Scientist: The site on this type III pantothenate kinase from Oscillospiraceae mixes oily and aromatic side chains with charged ones. A minibinder has to cover the greasy surface without stranding those charges away from water or a partner.

The target sequence is: MQRGPPLNFMMEKALARLLGKPPMVVGPGVRTGLNIRLAVQSQVGADIVADAVAALEKFEPPIVTIDMGTATTIGVISEGRNYEGGMLLPGVNVSLEALSRRAAQLPAISLQHPKVLIGKTTEDCMRSGIVYGTAGMLDGVIDRIREQFSGRTLSVVATGGNAPVIVKYCRNKIVYDKYLLMDGLWAIYQKNK

The starting binder is: DSEKIISTLQKVLILFIEMLKEEGLDDEKSRKEFIVIFSEIFSEVKKIVEENDDPEEIKKQVIRIFISKFRKNPKFEFLAKIFEELQ

Colleague: All structures and outcomes here are computed rather than measured, so any statement about binding is a prediction from a modelled interface. Each trial mutates the running best and is compared with it.

Scientist: What happens with F34V+I82V+L86K?

Colleague: The modelled interface deteriorates. The mutations shrink two hydrophobic side chains, in binder helices 2 and 4, and replace another in helix 4 with a charge. Neither this variant nor the start can be placed reliably on the target, so contacts cannot explain the difference. The start remains the running best.

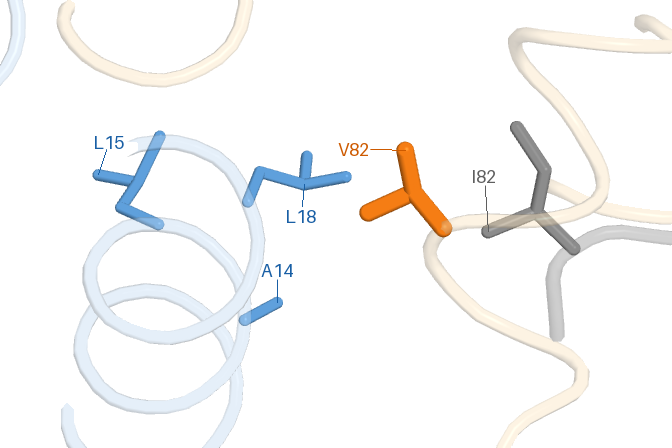
Binder mutation I82V near target Ala14, Leu15 and Leu18, with the old side chain gray, the new one orange and target residues blue. In every panel, a dashed line is a polar contact in that particular model; some don't hold up in repeat predictions, and the text doesn't count them.

Scientist: And L13F, in helix 1?

Colleague: The modelled interface improves greatly, and L13F is carried forward. The binder now adopts a well-defined position, with its Phe13 against target Met182, Leu185 and Trp186. The broad ring probably fills this hydrophobic patch more fully than leucine can, although there is no trustworthy earlier arrangement to compare.

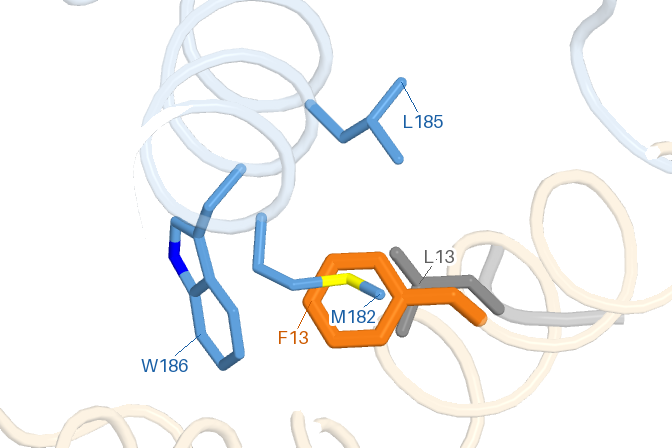
Binder mutation L13F with target Met182, Leu185 and Trp186.

Scientist: How does E18Q+M19S+F83H fare?

Colleague: The modelled interface deteriorates, so the set is dropped. Binder Glu18 forms a salt bridge with target Lys21 and a hydrogen bond to target Tyr189, and neutral glutamine keeps neither. Binder Met19 reaches target Leu15, Leu18 and Leu19, whereas serine reaches only Leu19. Binder His83 loses the phenylalanine's contact with target Met11. Any of these losses could matter, and a new salt bridge from binder Glu22 to target Lys21 apparently does not make up for them.

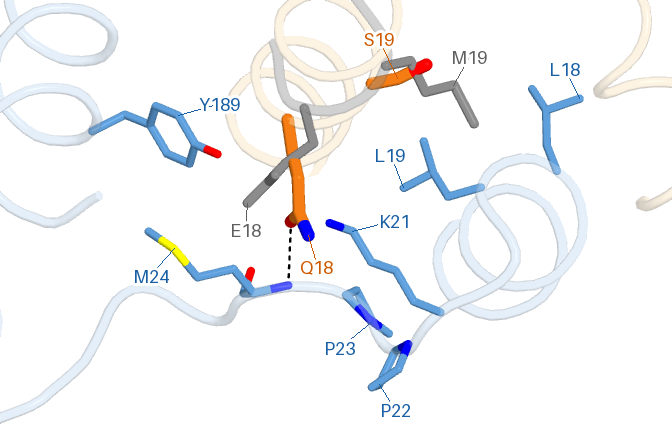
Binder mutations E18Q+M19S with target Leu18, Leu19, Lys21 and Tyr189.

Scientist: What does I17A do?

Colleague: It leaves the modelled interface about the same and is not kept. Alanine in helix 1 still touches target Trp186 and Tyr189, as isoleucine does. Binder Phe34 also gains contact with that tryptophan, which may offset the lost bulk.

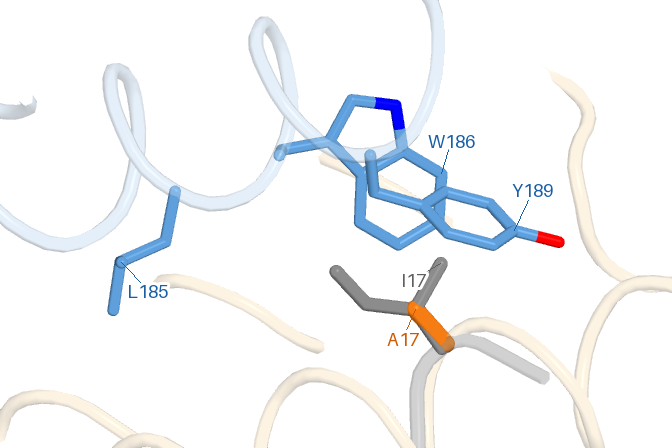
Binder mutation I17A with target Leu185, Trp186 and Tyr189.

Scientist: What about L20Y, a turn further along?

Colleague: The modelled interface deteriorates sharply. Binder Leu20 rests against target Trp186, and with tyrosine there the binder has no dependable placement. A longer, rigid side chain with a polar tip plausibly cannot fit the same space. Leucine stays.

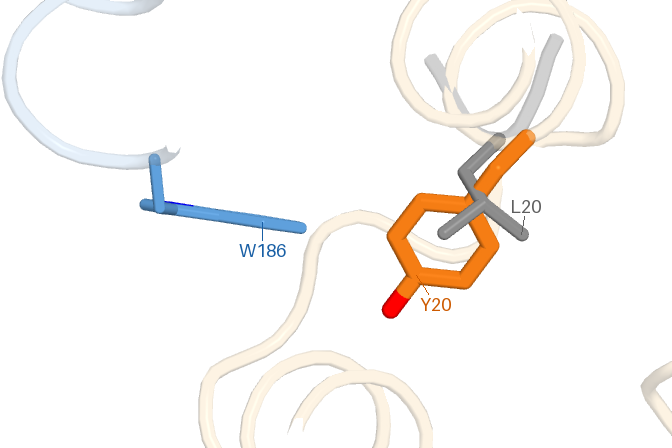
Binder mutation L20Y with target Trp186.

Scientist: And I82L, in helix 4?

Colleague: The modelled interface is essentially unchanged, and the running best stands. Binder Ile82 meets target Leu15 and Leu18, while leucine meets only Leu18. The exact branching of this side chain seems to matter little.

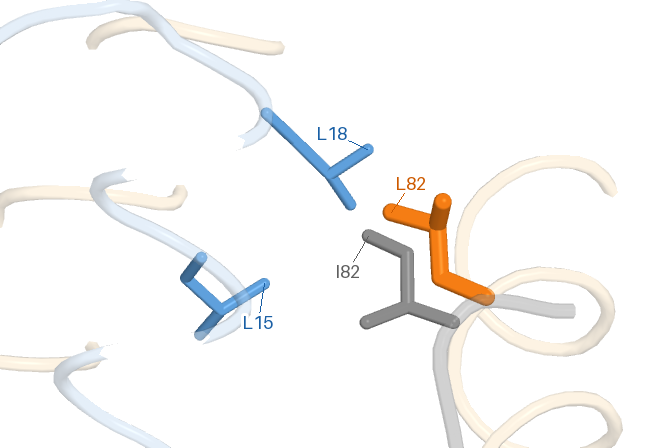
Binder mutation I82L with target Leu15 and Leu18.

Scientist: What comes of I14L+E18L+D26N?

Colleague: The modelled interface deteriorates severely, and the set is discarded. In the running best, binder Ile14 lies against target Met24 and Tyr189, binder Glu18 bonds with target Lys21 and Tyr189, and the binder's loop residue Asp26 has no lasting contact. The variant cannot be positioned with confidence. Losing the Glu18 carboxylate is a reasonable suspect, but this trial cannot separate the mutations.

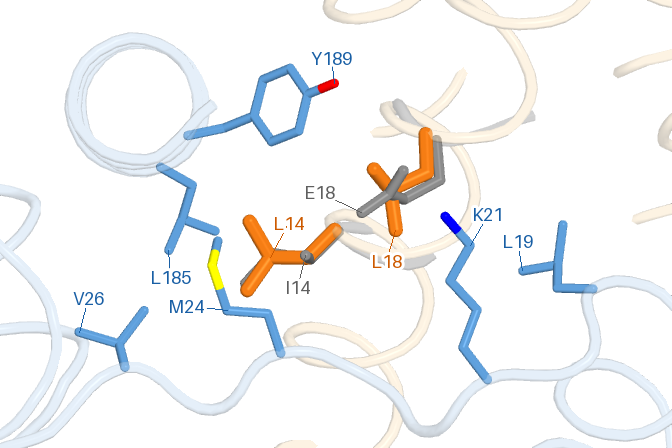
Binder mutations I14L+E18L with target Lys21, Met24 and Tyr189.

Scientist: And E18V by itself?

Colleague: Here too the modelled interface deteriorates greatly, so Glu18 stays. Valine still touches target Leu19 and Tyr189, but the salt bridge to target Lys21 and the hydrogen bond to Tyr189 vanish. Because this mutation stands alone, it suggests that hydrophobic contact is a poor substitute for the glutamate's reach and polar partners.

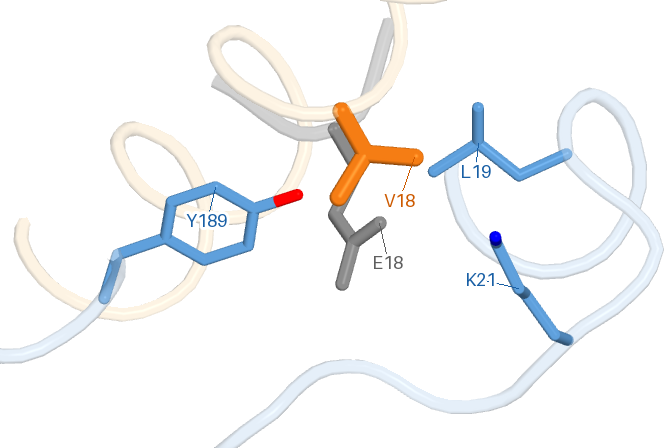
Binder mutation E18V with target Leu19, Lys21 and Tyr189.

Scientist: What is the result of I14F+D26E+I82P?

Colleague: The modelled interface improves, and all three mutations enter the running best. Binder Phe14 keeps the contacts with target Met24 and Tyr189 and adds Val26 and Leu185, spanning a target loop and helix. Binder Glu26 grazes target Tyr189 and Gln190, while binder Pro82 retains target Leu15 but loses Leu18. Binder Thr8 also comes to rest on target Glu12. The ring's wider coverage is an appealing explanation, though no trial isolates it.

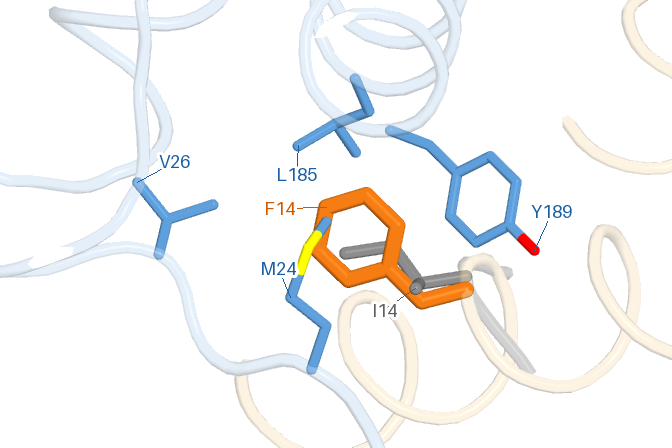
Binder mutation I14F with target Met24, Val26, Leu185 and Tyr189.

Scientist: How about V36E, in helix 2?

Colleague: The modelled interface holds level, and valine is retained. Both side chains lean on target Tyr179, though binder Thr8 loses its packing against target Glu12. Glutamate may offer the ring its carbon stem while leaving its charge in water.

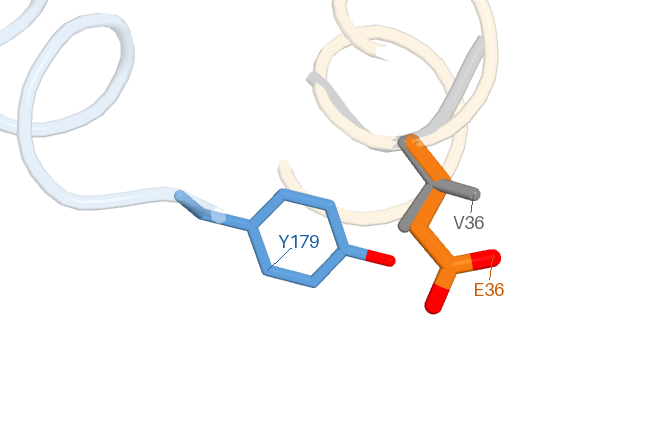
Binder mutation V36E with target Tyr179.

Scientist: And Q10I, in helix 1?

Colleague: With this mutation the modelled interface improves, and it is carried forward. Binder Gln10 only brushes target Ala46, Asp47 and Leu185, whereas isoleucine settles against them. A branched hydrocarbon probably suits the alanine and leucine better than a flexible amide that prefers water. Elsewhere, binder Lys11 gains contact with target Glu12, and binder Glu50 forms a hydrogen bond to target Thr70, which may also contribute.

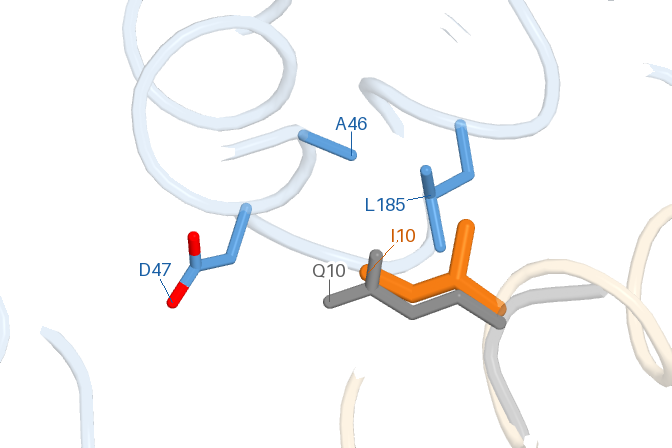
Binder mutation Q10I with target Ala46, Asp47 and Leu185.

Scientist: What does the charge reversal E22K do?

Colleague: It makes no appreciable difference to the modelled interface and is not adopted. Binder Glu22, late in helix 1, skims target Leu19, and lysine lies more fully against it. Neither forms a salt bridge in this comparison, which may be why the sign of the charge matters little.

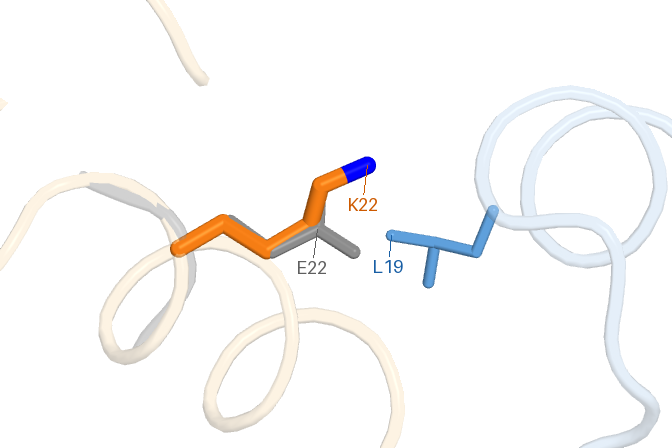
Binder mutation E22K with target Leu19.

Scientist: And F34M, in helix 2?

Colleague: The modelled interface deteriorates, so Phe34 stays. Methionine actually makes fuller contact with target Trp186 than the ring does. Binder Thr8 loses its packing on target Glu12, but that also happens harmlessly with V36E, so the contacts do not explain the result. Perhaps phenylalanine supports the binder's own fold.

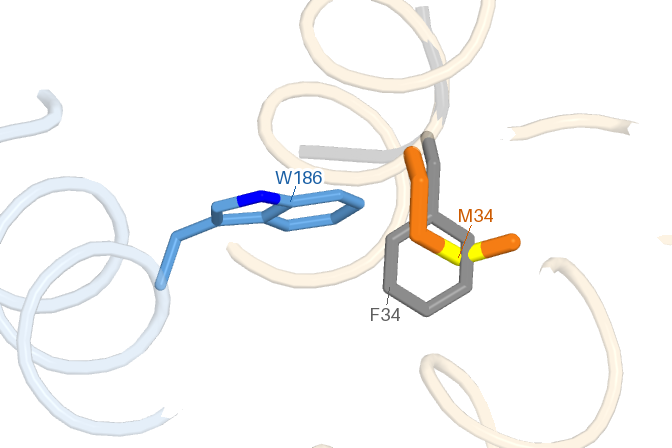
Binder mutation F34M with target Trp186.

Scientist: What happens with K59D, in helix 3?

Colleague: The modelled interface stays much as it is, and lysine is kept. Binder Lys59 hydrogen-bonds to the backbone of target Pro5 and lies along target Pro6, Leu7 and Met10. The shorter aspartate retains only Leu7, which binder Ile63 now also touches, and binder Thr8 and Lys11 lose contacts with target Glu12. These lost interactions appear dispensable or easily offset.

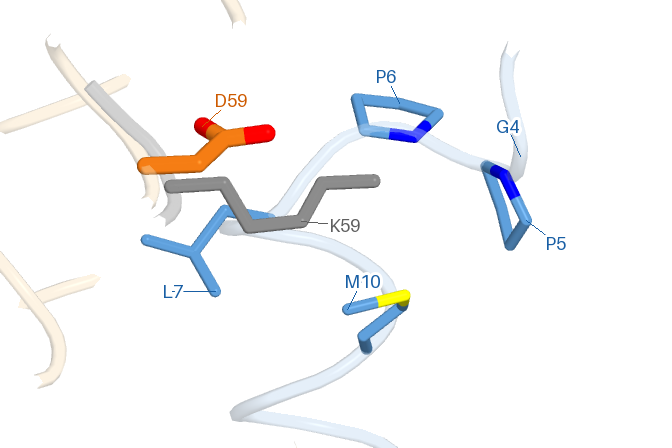
Binder mutation K59D with target Pro5, Pro6, Leu7 and Met10.

Scientist: How does I17L+E18A+R31Y turn out?

Colleague: The modelled interface deteriorates, and none is carried forward. Binder Leu17 preserves the contacts with target Trp186 and Tyr189, but binder Ala18 loses the bonds to target Lys21 and Tyr189. In helix 2, binder Tyr31 trades the arginine's salt bridge with target Asp183 for hydrogen bonds to that residue and the backbone of target Met182 and Asp183. Binder Phe13 also slips off target Trp186. The lost charge pairs may be responsible, in keeping with E18V, but the individual effects are unresolved.

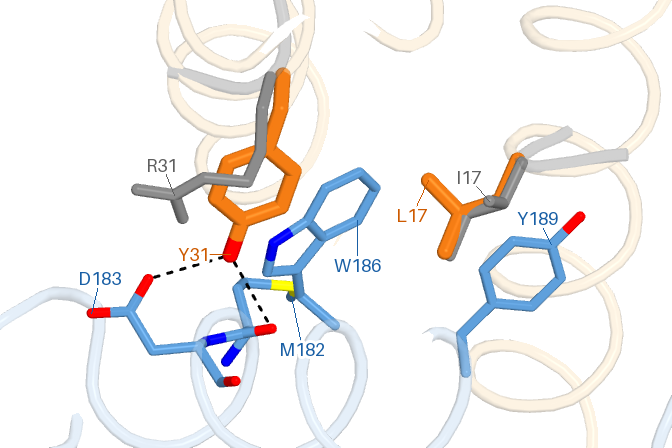
Binder mutations I17L+R31Y with target Met182, Asp183, Trp186 and Tyr189.

Scientist: And I63L?

Colleague: No real change shows in the modelled interface, so isoleucine remains. Neither side chain at this helix 3 position touches the target consistently, and such a conservative swap presumably disturbs little within the binder.

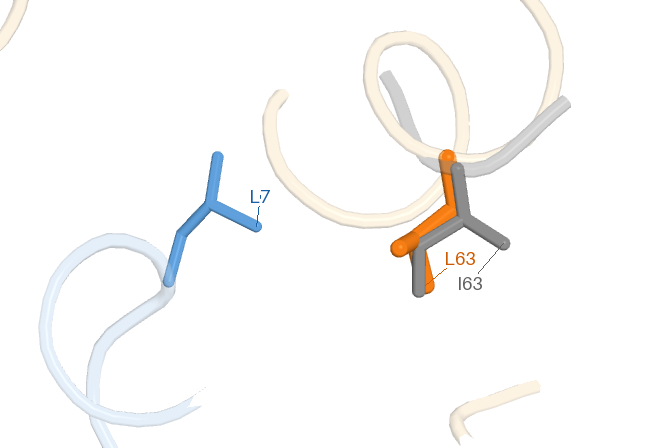
Binder mutation I63L with target Leu7.

Scientist: What about K46E, in helix 2?

Colleague: The modelled interface comes out about even, and the mutation is left behind. Binder Lys46 grazes target Gly69 and Thr70, while glutamate sits against Thr70. Binder Glu50 loses its hydrogen bond to that threonine, while binder Thr8 and Phe34 gain contact with target Met11 and Trp186, respectively. The gains and the loss may cancel.

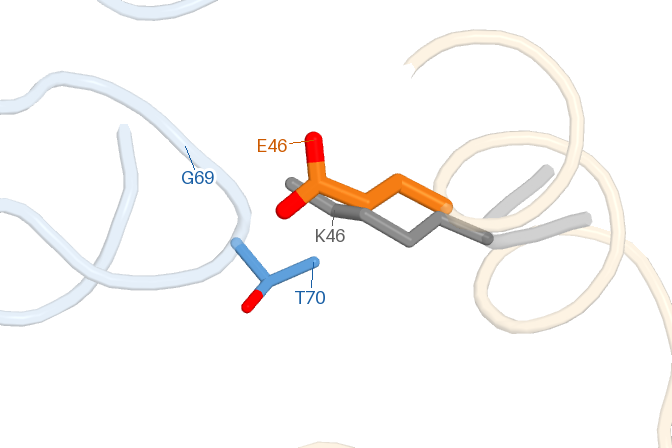
Binder mutation K46E with target Gly69 and Thr70.

Scientist: And E85K, in helix 4?

Colleague: The modelled interface is effectively unaltered, and the running best stands. Neither residue keeps in touch with the target, so the reversed charge probably has little to act on.

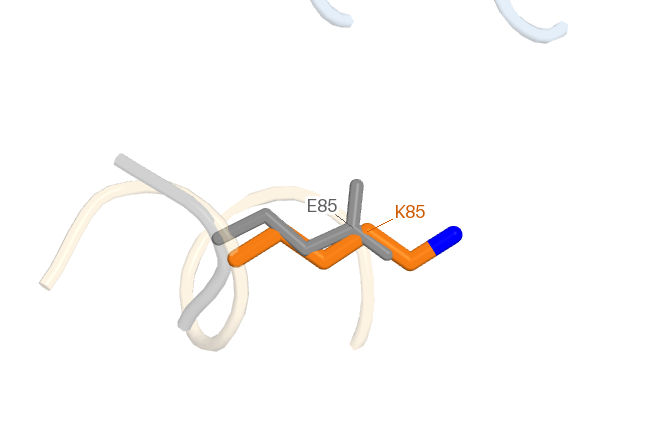
Binder mutation E85K, with no target residue close enough to be drawn.

Scientist: Which design is best overall?

Colleague: The one carrying Q10I+L13F+I14F+D26E+I82P. Its modelled interface improves greatly on the start and is predicted with confidence. In this complex, binder Glu26 also forms a salt bridge with target Lys193.

Its sequence is: DSEKIISTLIKVFFLFIEMLKEEGLEDEKSRKEFIVIFSEIFSEVKKIVEENDDPEEIKKQVIRIFISKFRKNPKFEFLAKPFEELQ

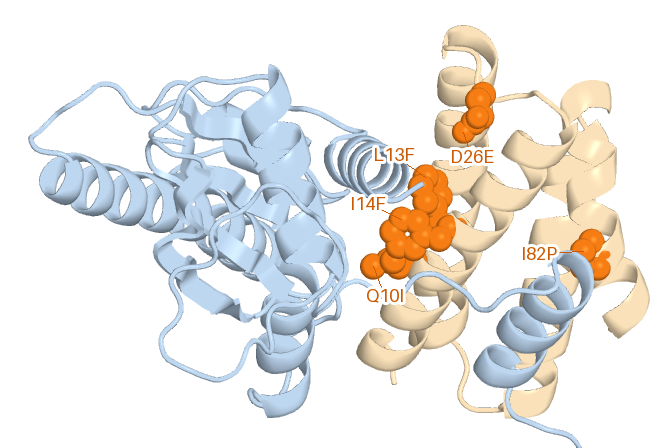
The whole final complex, with the target pale blue, the binder pale orange and side chains that differ from the start as orange spheres.

Scientist: So what does this target want from a binder?

Colleague: The predictions favor a largely hydrophobic helix 1 with one well-placed acid. Single mutations support phenylalanine at binder position 13, against target Met182, Leu185 and Trp186, and isoleucine at position 10, against target Ala46, Asp47 and Leu185. They also support glutamate at position 18, paired with target Lys21 and Tyr189, and leucine at position 20, beside target Trp186. Binder Phe14 and the salt bridge from binder Arg31 to target Asp183 look useful too, but that evidence comes from combined mutations.

The predictions argue against removing the carboxylate at binder position 18, putting tyrosine at 20 or replacing the ring at 34 with methionine. Charge changes at binder positions 22, 36, 46, 59 and 85 make little difference. What they favor is filling the hydrophobic surface around target Leu185 while preserving the polar bonds to target Lys21 and Tyr189.